Designing a binder for an ArsR-type helix-turn-helix protein

The site on this HTH ArsR-type domain-containing protein from Micrococcales poses a mixed chemical problem: greasy phenylalanines and leucines lie beside polar and charged side chains, and a helical, 93-residue minibinder must accommodate both. All structures and binding effects here are model predictions, so experiments might disagree.

Target sequence: MLREAFESTRDLFVAFGDRHRQDIVLVLADGADLTVREVAERIGLSRPATSHHLRILREAGLLGERREGRRTYYHPTFGAAFDLLTGLLRAVEETQGRPE

Starting binder: DSKIKEFLDRMIEALEERSKEKLKKLREEIFDEIEEVEEEIEEVEDEEEKDELELFLEDLIKTSVQAPIAIIGYIKGIGIPLDEMLEHFKKNQ

Predicted complex (target, then binder):
């Protein structure tokens, strides 16, 4: 109750409950490791706004980064991201299952 | 009776059909509704009505999370969360 799954899932809910951050995860899940520029182009945002979203997603554990030379590529953390999102799904479903 | 129930029913349909495209369209419609509710909250002065809209907004955002998780499941070929989602929605229906 106190430590609760709510606290661990709240940060994830905030990170993933945003249209742009969902767009980013979906674009990256479709198979390509992308730079900030490439993500920004695909989702239609500025590079600074995109970089901000990517940092939030990475800090939430949904994305990893890989550096090759001067470029940083982002990718889903795959199994780890899926486990986190499955946990979020269960938490959301639990709160929606209450009778009204 | 709510917009939430309508969205969840449509999500069950999309999951049963295994339609990534219907899930994507549903997600866009949910975010369109979120934006409308956010604008409505800014205009409403009655505290009770505002509280009701904020609860509705929270439910919409929760619903918005479910569709992309299913889409990711289709993209990666991981069916476990899709089966769990279907069982959960059918149990709560």
């Amino acid at each position: 109750m106190l430590r609760e799954a709510f606290e661990s899932t709240r940060d994830l809910f905030v990170a993933f409950g945003d249209r742009h951050r969902q767009d980013i995860v979906l674009v990256l899940a479709d198979g390509a490791d992308l730079t900030v520029r490439e993500v920004a182009e695909r989702i239609g945002l500025s590079r600074p706004a995109t970089s901000h979203h990517l940092r939030i997603l990475r800090e939430a554990g949904l994305l990893g980064e890989r550096r090759e030379g001067r470029r940083t590529y982002y990718h889903p953390t795959f199994g780890a991201a899926f486990d986190l999102l499955t946990g979020l799904l269960r938490a959301v479903e639990e709160t929606q299952g209450r009778p009204e | 009776d709510s917009k939430i129930k309508e969205f969840l029913d449509r999500m069950i349909e999309a999951l049963e059909e295994r339609s990534k495209e219907k899930l994507k369209k549903l997600r866009e419609e949910i975010f369109d509704e979120i934006e409308e509710v956010e604008e409505e909250i800014e205009e409403v002065e009655d505290e009770e009505e505002k509280d009701e809209l904020e609860l509705f907004l929270e439910d919409l955002i929760k619903t918005s999370v479910q569709a992309p998780i299913a889409i990711i499941g289709y993209i990666k070929g991981i069916g476990i969360p899709l089966d769990e989602m279907l069982e959960h929605f059918k149990k709560n229906q």

Each mutant is compared with the reference, the best design so far, and is kept only if it ranks higher. Swaps are always in the binder.

1. Q: Binder Phe31 rests against target Asp18, Arg19 and Gln22. Is F31I predicted to strengthen binding? A: No, it weakens it. Ile31 reaches only Arg19, suggesting that the broad ring covers this polar edge better.

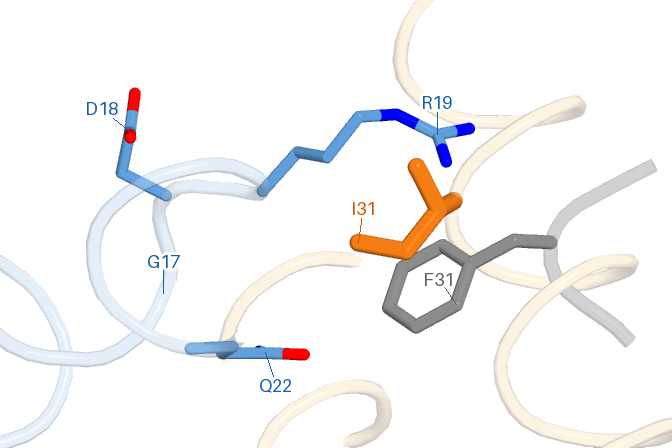
F31I near target Asp18, Arg19 and Gln22, with the old side chain gray, the new one orange and target residues blue. In every panel, a dashed line is a polar contact in that particular model; the text goes by what most predictions agree on, which may be fewer bonds.

2. Q: Binder Pro68 nestles among target Phe16, Gln22 and Leu26. Which way does P68H push predicted binding? A: Sharply downward. No reliable bound arrangement emerges, perhaps because a polar ring fits this snug spot poorly.

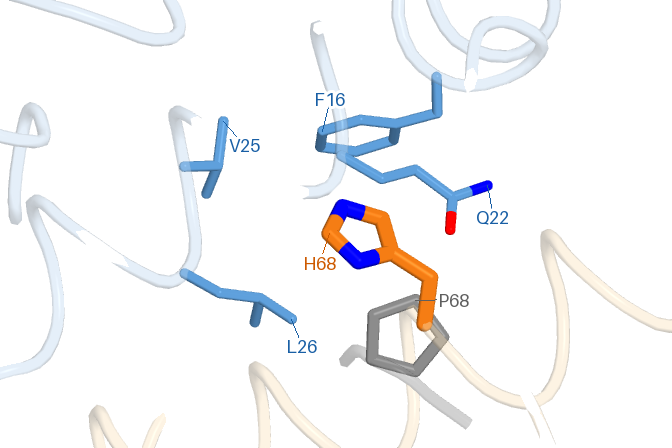
P68H with target Phe16, Gln22, Val25 and Leu26.

3. Q: Binder Ser64 has a backbone hydrogen bond with target Gln22. True or false: S64L leaves predicted binding about equal. A: False; it is far worse. The complex becomes uncertain, and leucine probably crowds Gln22.

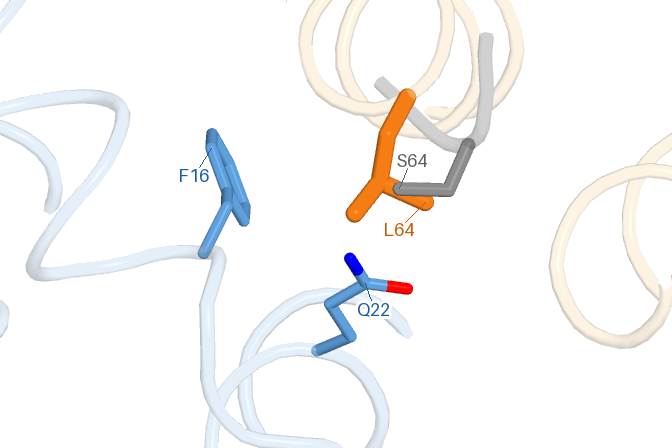
S64L with target Phe16 and Gln22.

4. Q: Binder Lys62 touches target Phe13 and Val92 and hydrogen-bonds to Thr95; binder Gly73 makes no lasting contact. Should K62S/G73V bind more strongly? A: No, less strongly in the model. Ser62 only grazes target Phe6 and Phe13, Val73 stays uninvolved, and the binder shifts, losing the salt bridge from its Glu84 to target Arg90. Either swap could be responsible.

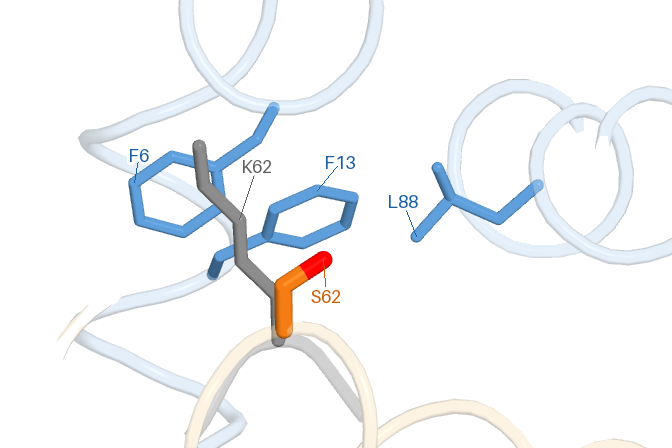
K62S with target Phe6, Phe13 and Leu88, the old binder overlaid on the new pose.

5. Q: Binder Pro68 meets target Phe16, Gln22 and Leu26, while binder Glu84 pairs with target Arg90. Where does P68Y/E84Y send predicted binding? A: Downward. Tyr68 additionally reaches target Val25, and Tyr84 trades the salt bridge for packing and a backbone hydrogen bond at target Leu89. Bulk at 68 may hurt again, but the swaps are not separated.

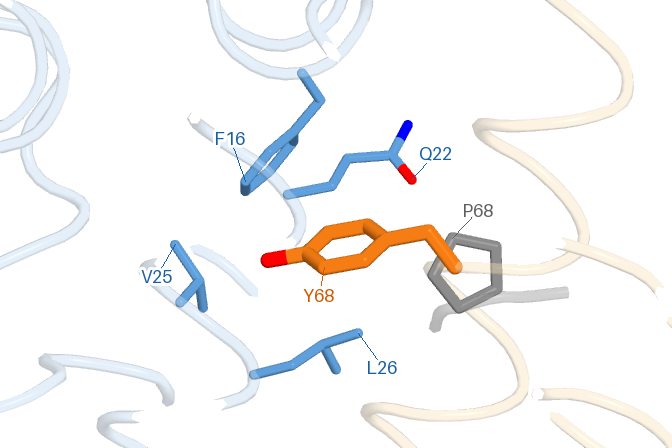
P68Y with target Phe16, Gln22, Val25 and Leu26.

6. Q: Binder Val65 lies against target Phe13, Phe16 and Leu88; binder Gly79 has no regular partner. True or false: V65I/G79T is predicted to match the reference. A: False; it binds better and becomes the reference. Ile65 also reaches target Gly17, while Thr79 stays clear. Fuller hydrophobic packing is plausible, though neither swap is tested alone.

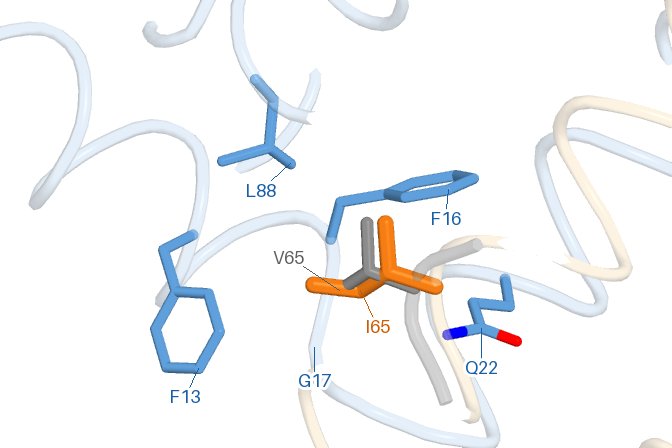
V65I with target Phe13, Phe16, Gly17 and Leu88.

7. Q: Binder Ile65 touches target Phe13, Phe16, Gly17 and Leu88, and binder Ile69 touches target Phe82 and Leu85. Will I65A/I69L tighten predicted binding? A: No, it loosens it greatly. The binder cannot be placed reliably. Alanine may leave a cavity, leucine may have the wrong shape, or both.

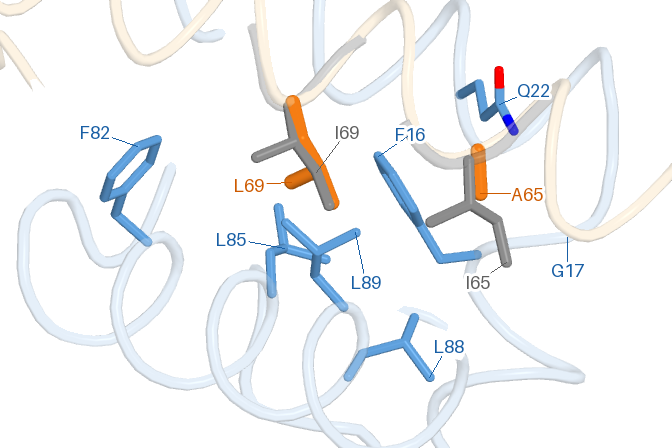
I65A/I69L overlaid on the reference pose, with target Phe16, Phe82, Leu85 and Leu88.

8. Q: Binder Lys62 contacts target Phe13, Val92 and Gln96 and hydrogen-bonds to Thr95. In which direction does K62A move predicted binding? A: Nowhere much, so the reference stands. Ala62 still touches Phe13 and Val92, suggesting that the hydrogen bond contributes little.

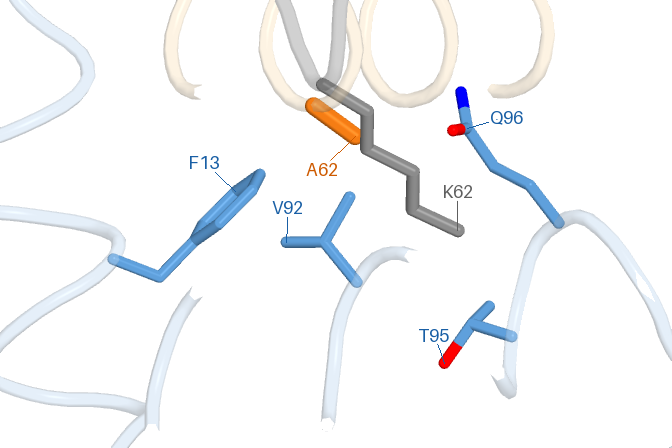
K62A with target Phe13, Val92, Thr95 and Gln96.

9. Q: Binder Arg27 hydrogen-bonds to target Gln22 and forms a salt bridge with Asp23. True or false: R27A has about the same predicted affinity. A: False; it is much lower. No dependable pose remains, possibly because the charge pair helps position the binder.

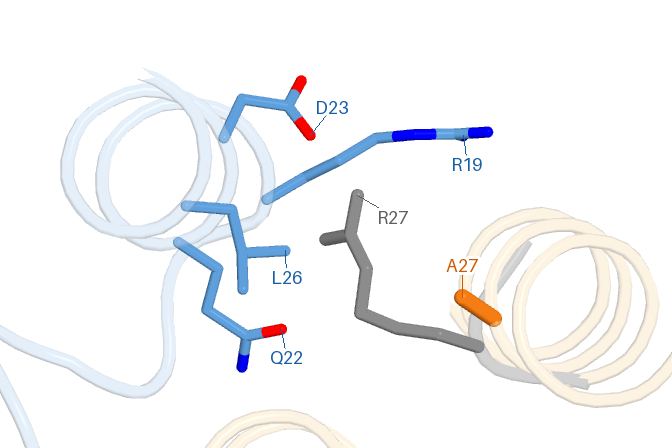
R27A overlaid on the reference pose, with target Arg19, Gln22, Asp23 and Leu26.

10. Q: Binder Pro68 still sits among target Phe16, Gln22 and Leu26. Is P68T expected to engage the target more strongly? A: Yes, and it becomes the reference. Thr68 keeps those neighbors and hydrogen-bonds to Gln22, which binder Arg27 releases. A compact residue that suits a helix better than proline may explain the gain.

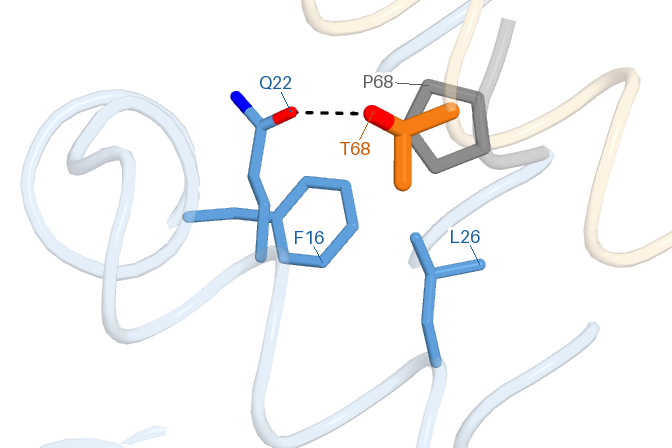
P68T with target Phe16, Gln22 and Leu26.

11. Q: Binder Glu58 pairs with target Arg10 and touches Phe13. Which way does E58L shift predicted binding? A: It stays put. Leu58 keeps the Phe13 contact without the salt bridge, which therefore seems dispensable.

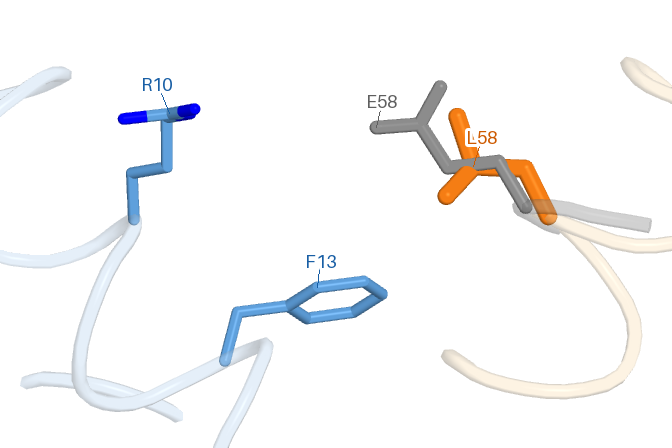
E58L with target Arg10 and Phe13.

12. Q: Binder Lys62 touches target Phe13 and Val92 and hydrogen-bonds to Thr95, now with Thr68 present. True or false: K62A leaves predicted binding about equal. A: False; it improves, giving a new reference. The binder shifts: Ala62 meets target Leu88, Ile65 gains target Leu84, and Ile69 gains target Ala81 and Phe82, while binder Gln66 leaves target Gln96. Removing the long chain apparently permits closer hydrophobic packing in this background.

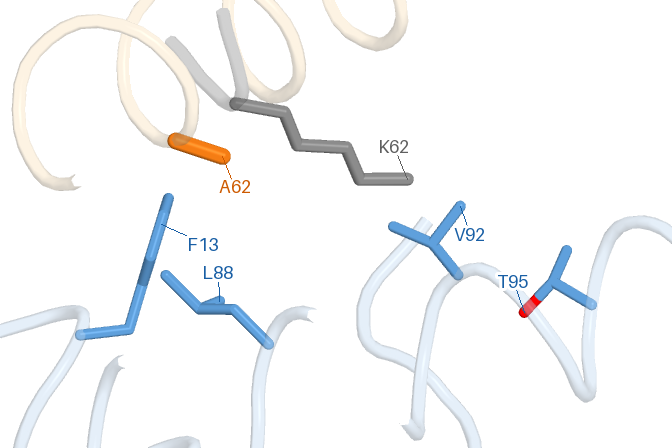
K62A with target Phe13, Leu88, Val92 and Thr95.

13. Q: Binder Ala67 has no lasting contact with the target. Will A67V raise predicted affinity? A: No, it lowers it. Val67 makes no steady contact either, but binder Ile65 loses target Leu84 and Leu88. The branched side chain may disturb the binder's own packing.

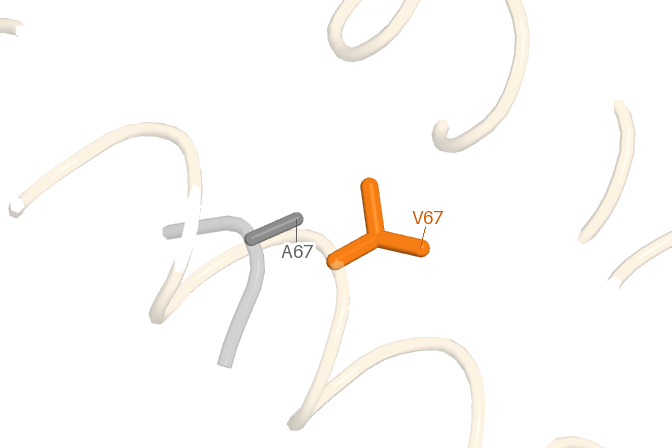
A67V, with no target residue near enough to draw.

14. Q: Binder Ala62 rests on target Leu88. In which direction does A62M push predicted binding? A: Downward. Met62 adds target Phe13, yet binder Ile65 loses target Leu84 and binder Ile69 loses target Ala81. A long side chain seems to undo the closer fit.

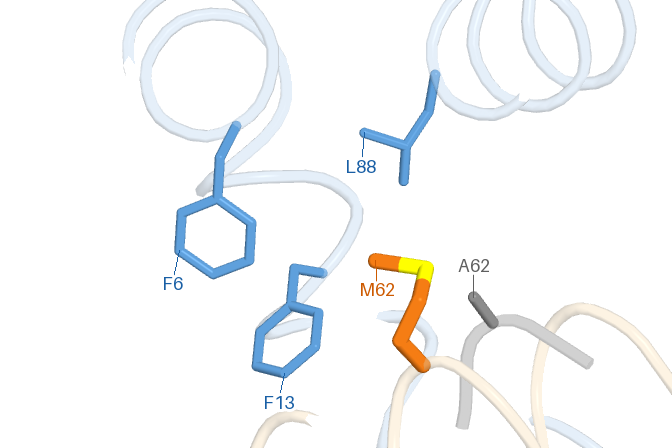
A62M with target Phe6, Phe13 and Leu88.

15. Q: Binder Glu35, initially paired with target Arg19, now lacks a steady partner. True or false: E35D and the reference bind about equally in the model. A: True. Asp35 also stays clear, so shortening this acid probably matters little.

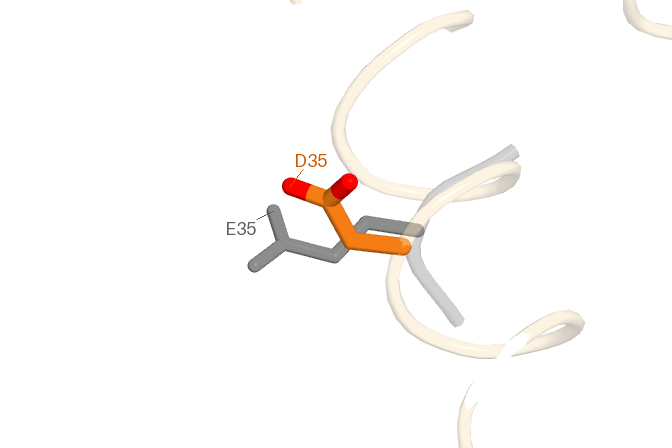
E35D, with no target residue within drawing range.

16. Q: Binder Glu58 now just brushes target Met1, Leu2 and Phe13. Does E58I strengthen predicted binding? A: No, it weakens it. Ile58 skims only Phe13, and binder contacts with target Ala29, Ala81 and Leu84 disappear. Since leucine was tolerated earlier, branching near the backbone or the changed pose may matter; the local contacts do not settle it.

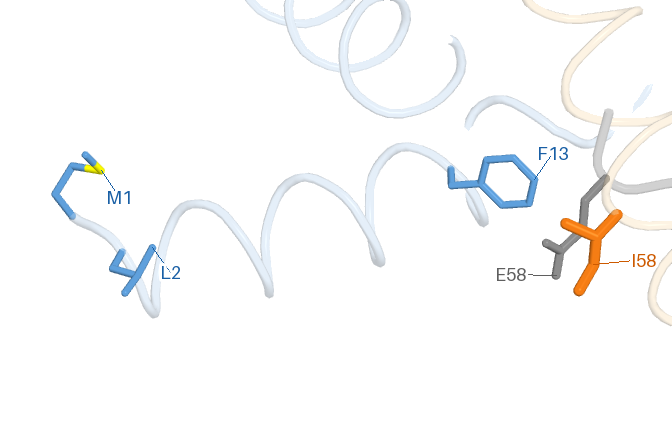
E58I with target Met1, Leu2 and Phe13.

17. Q: Binder Thr68 touches target Phe16 and Leu26 and hydrogen-bonds to Gln22. Where does T68A take predicted binding? A: It holds about level, and Thr68 stays. Ala68 keeps Phe16 and Gln22, while binder Arg27 resumes hydrogen bonding to Gln22. Small size seems more important here than the hydroxyl.

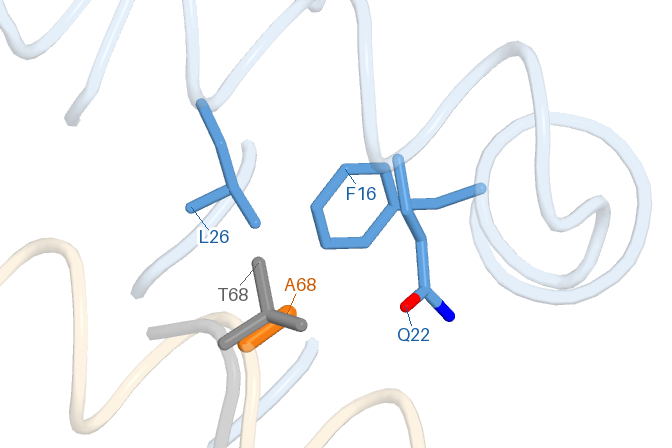
T68A with target Phe16, Gln22 and Leu26.

18. Q: Binder Phe31 lies against target Arg19 and Gln22, and binder Ile78 against target Phe82. True or false: F31Y/I78Y is predicted to bind about as well as the reference. A: False; it is far worse. Tyr31 adds a hydrogen bond to Gln22, Tyr78 moves to target Phe78, and the shifted binder loses contacts with target Ala29, Ala81 and Leu84. Disrupted packing is a likely cause, though neither swap can be singled out.

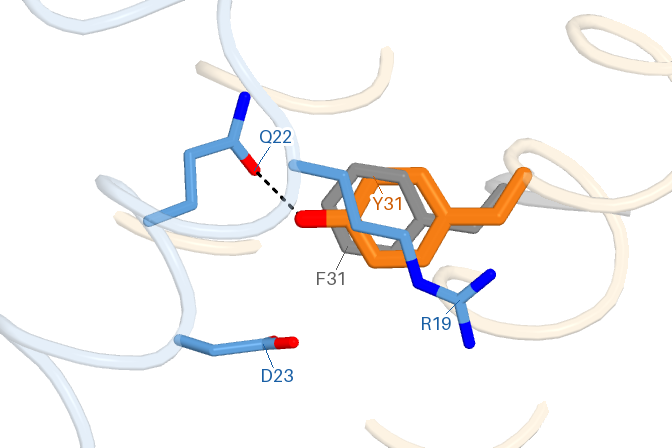
F31Y with target Arg19, Gln22 and Asp23.

The best design overall is mutant 12, carrying K62A/V65I/P68T/G79T. It has a confidently modelled interface and is predicted to bind far better than the starting binder.

Final binder: DSKIKEFLDRMIEALEERSKEKLKKLREEIFDEIEEVEEEIEEVEDEEEKDELELFLEDLIATSIQATIAIIGYIKGITIPLDEMLEHFKKNQ

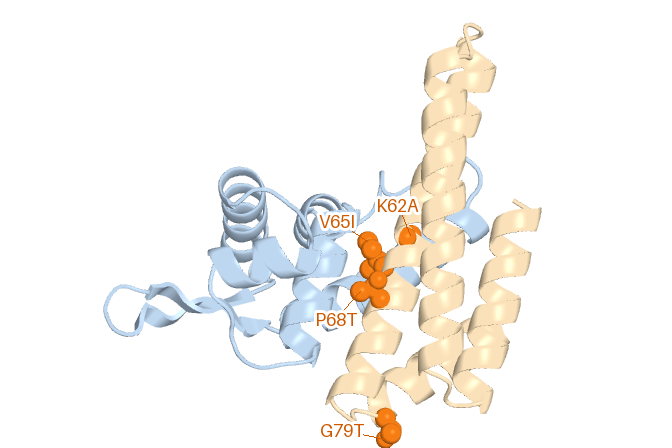
The final complex, with the target pale blue, the binder pale orange and side chains changed from the start as orange spheres.

The predictions favor a hydrophobic face on the binder's third helix. Binder Ile65 covers target Phe13, Phe16, Gly17, Leu84 and Leu88, and binder Ile69 covers target Phe16, Ala81, Phe82 and Leu85, with binder Ile61, Ile71, Ile72 and Ile75 extending the surface. Small residues belong among these: alanine at binder position 62, serine at 64, alanine at 67, and threonine or alanine at 68. At the polar edge, the predictions favor binder Arg27 opposite target Asp23, and binder Phe31 over target Arg19 and Gln22.

They disfavor bulk at binder positions 62, 64, 67 and 68, isoleucine at 31 or 58, and removal of Arg27. Peripheral salt bridges appear less valuable, and an added contact does not seem to pay when the central hydrophobic packing suffers.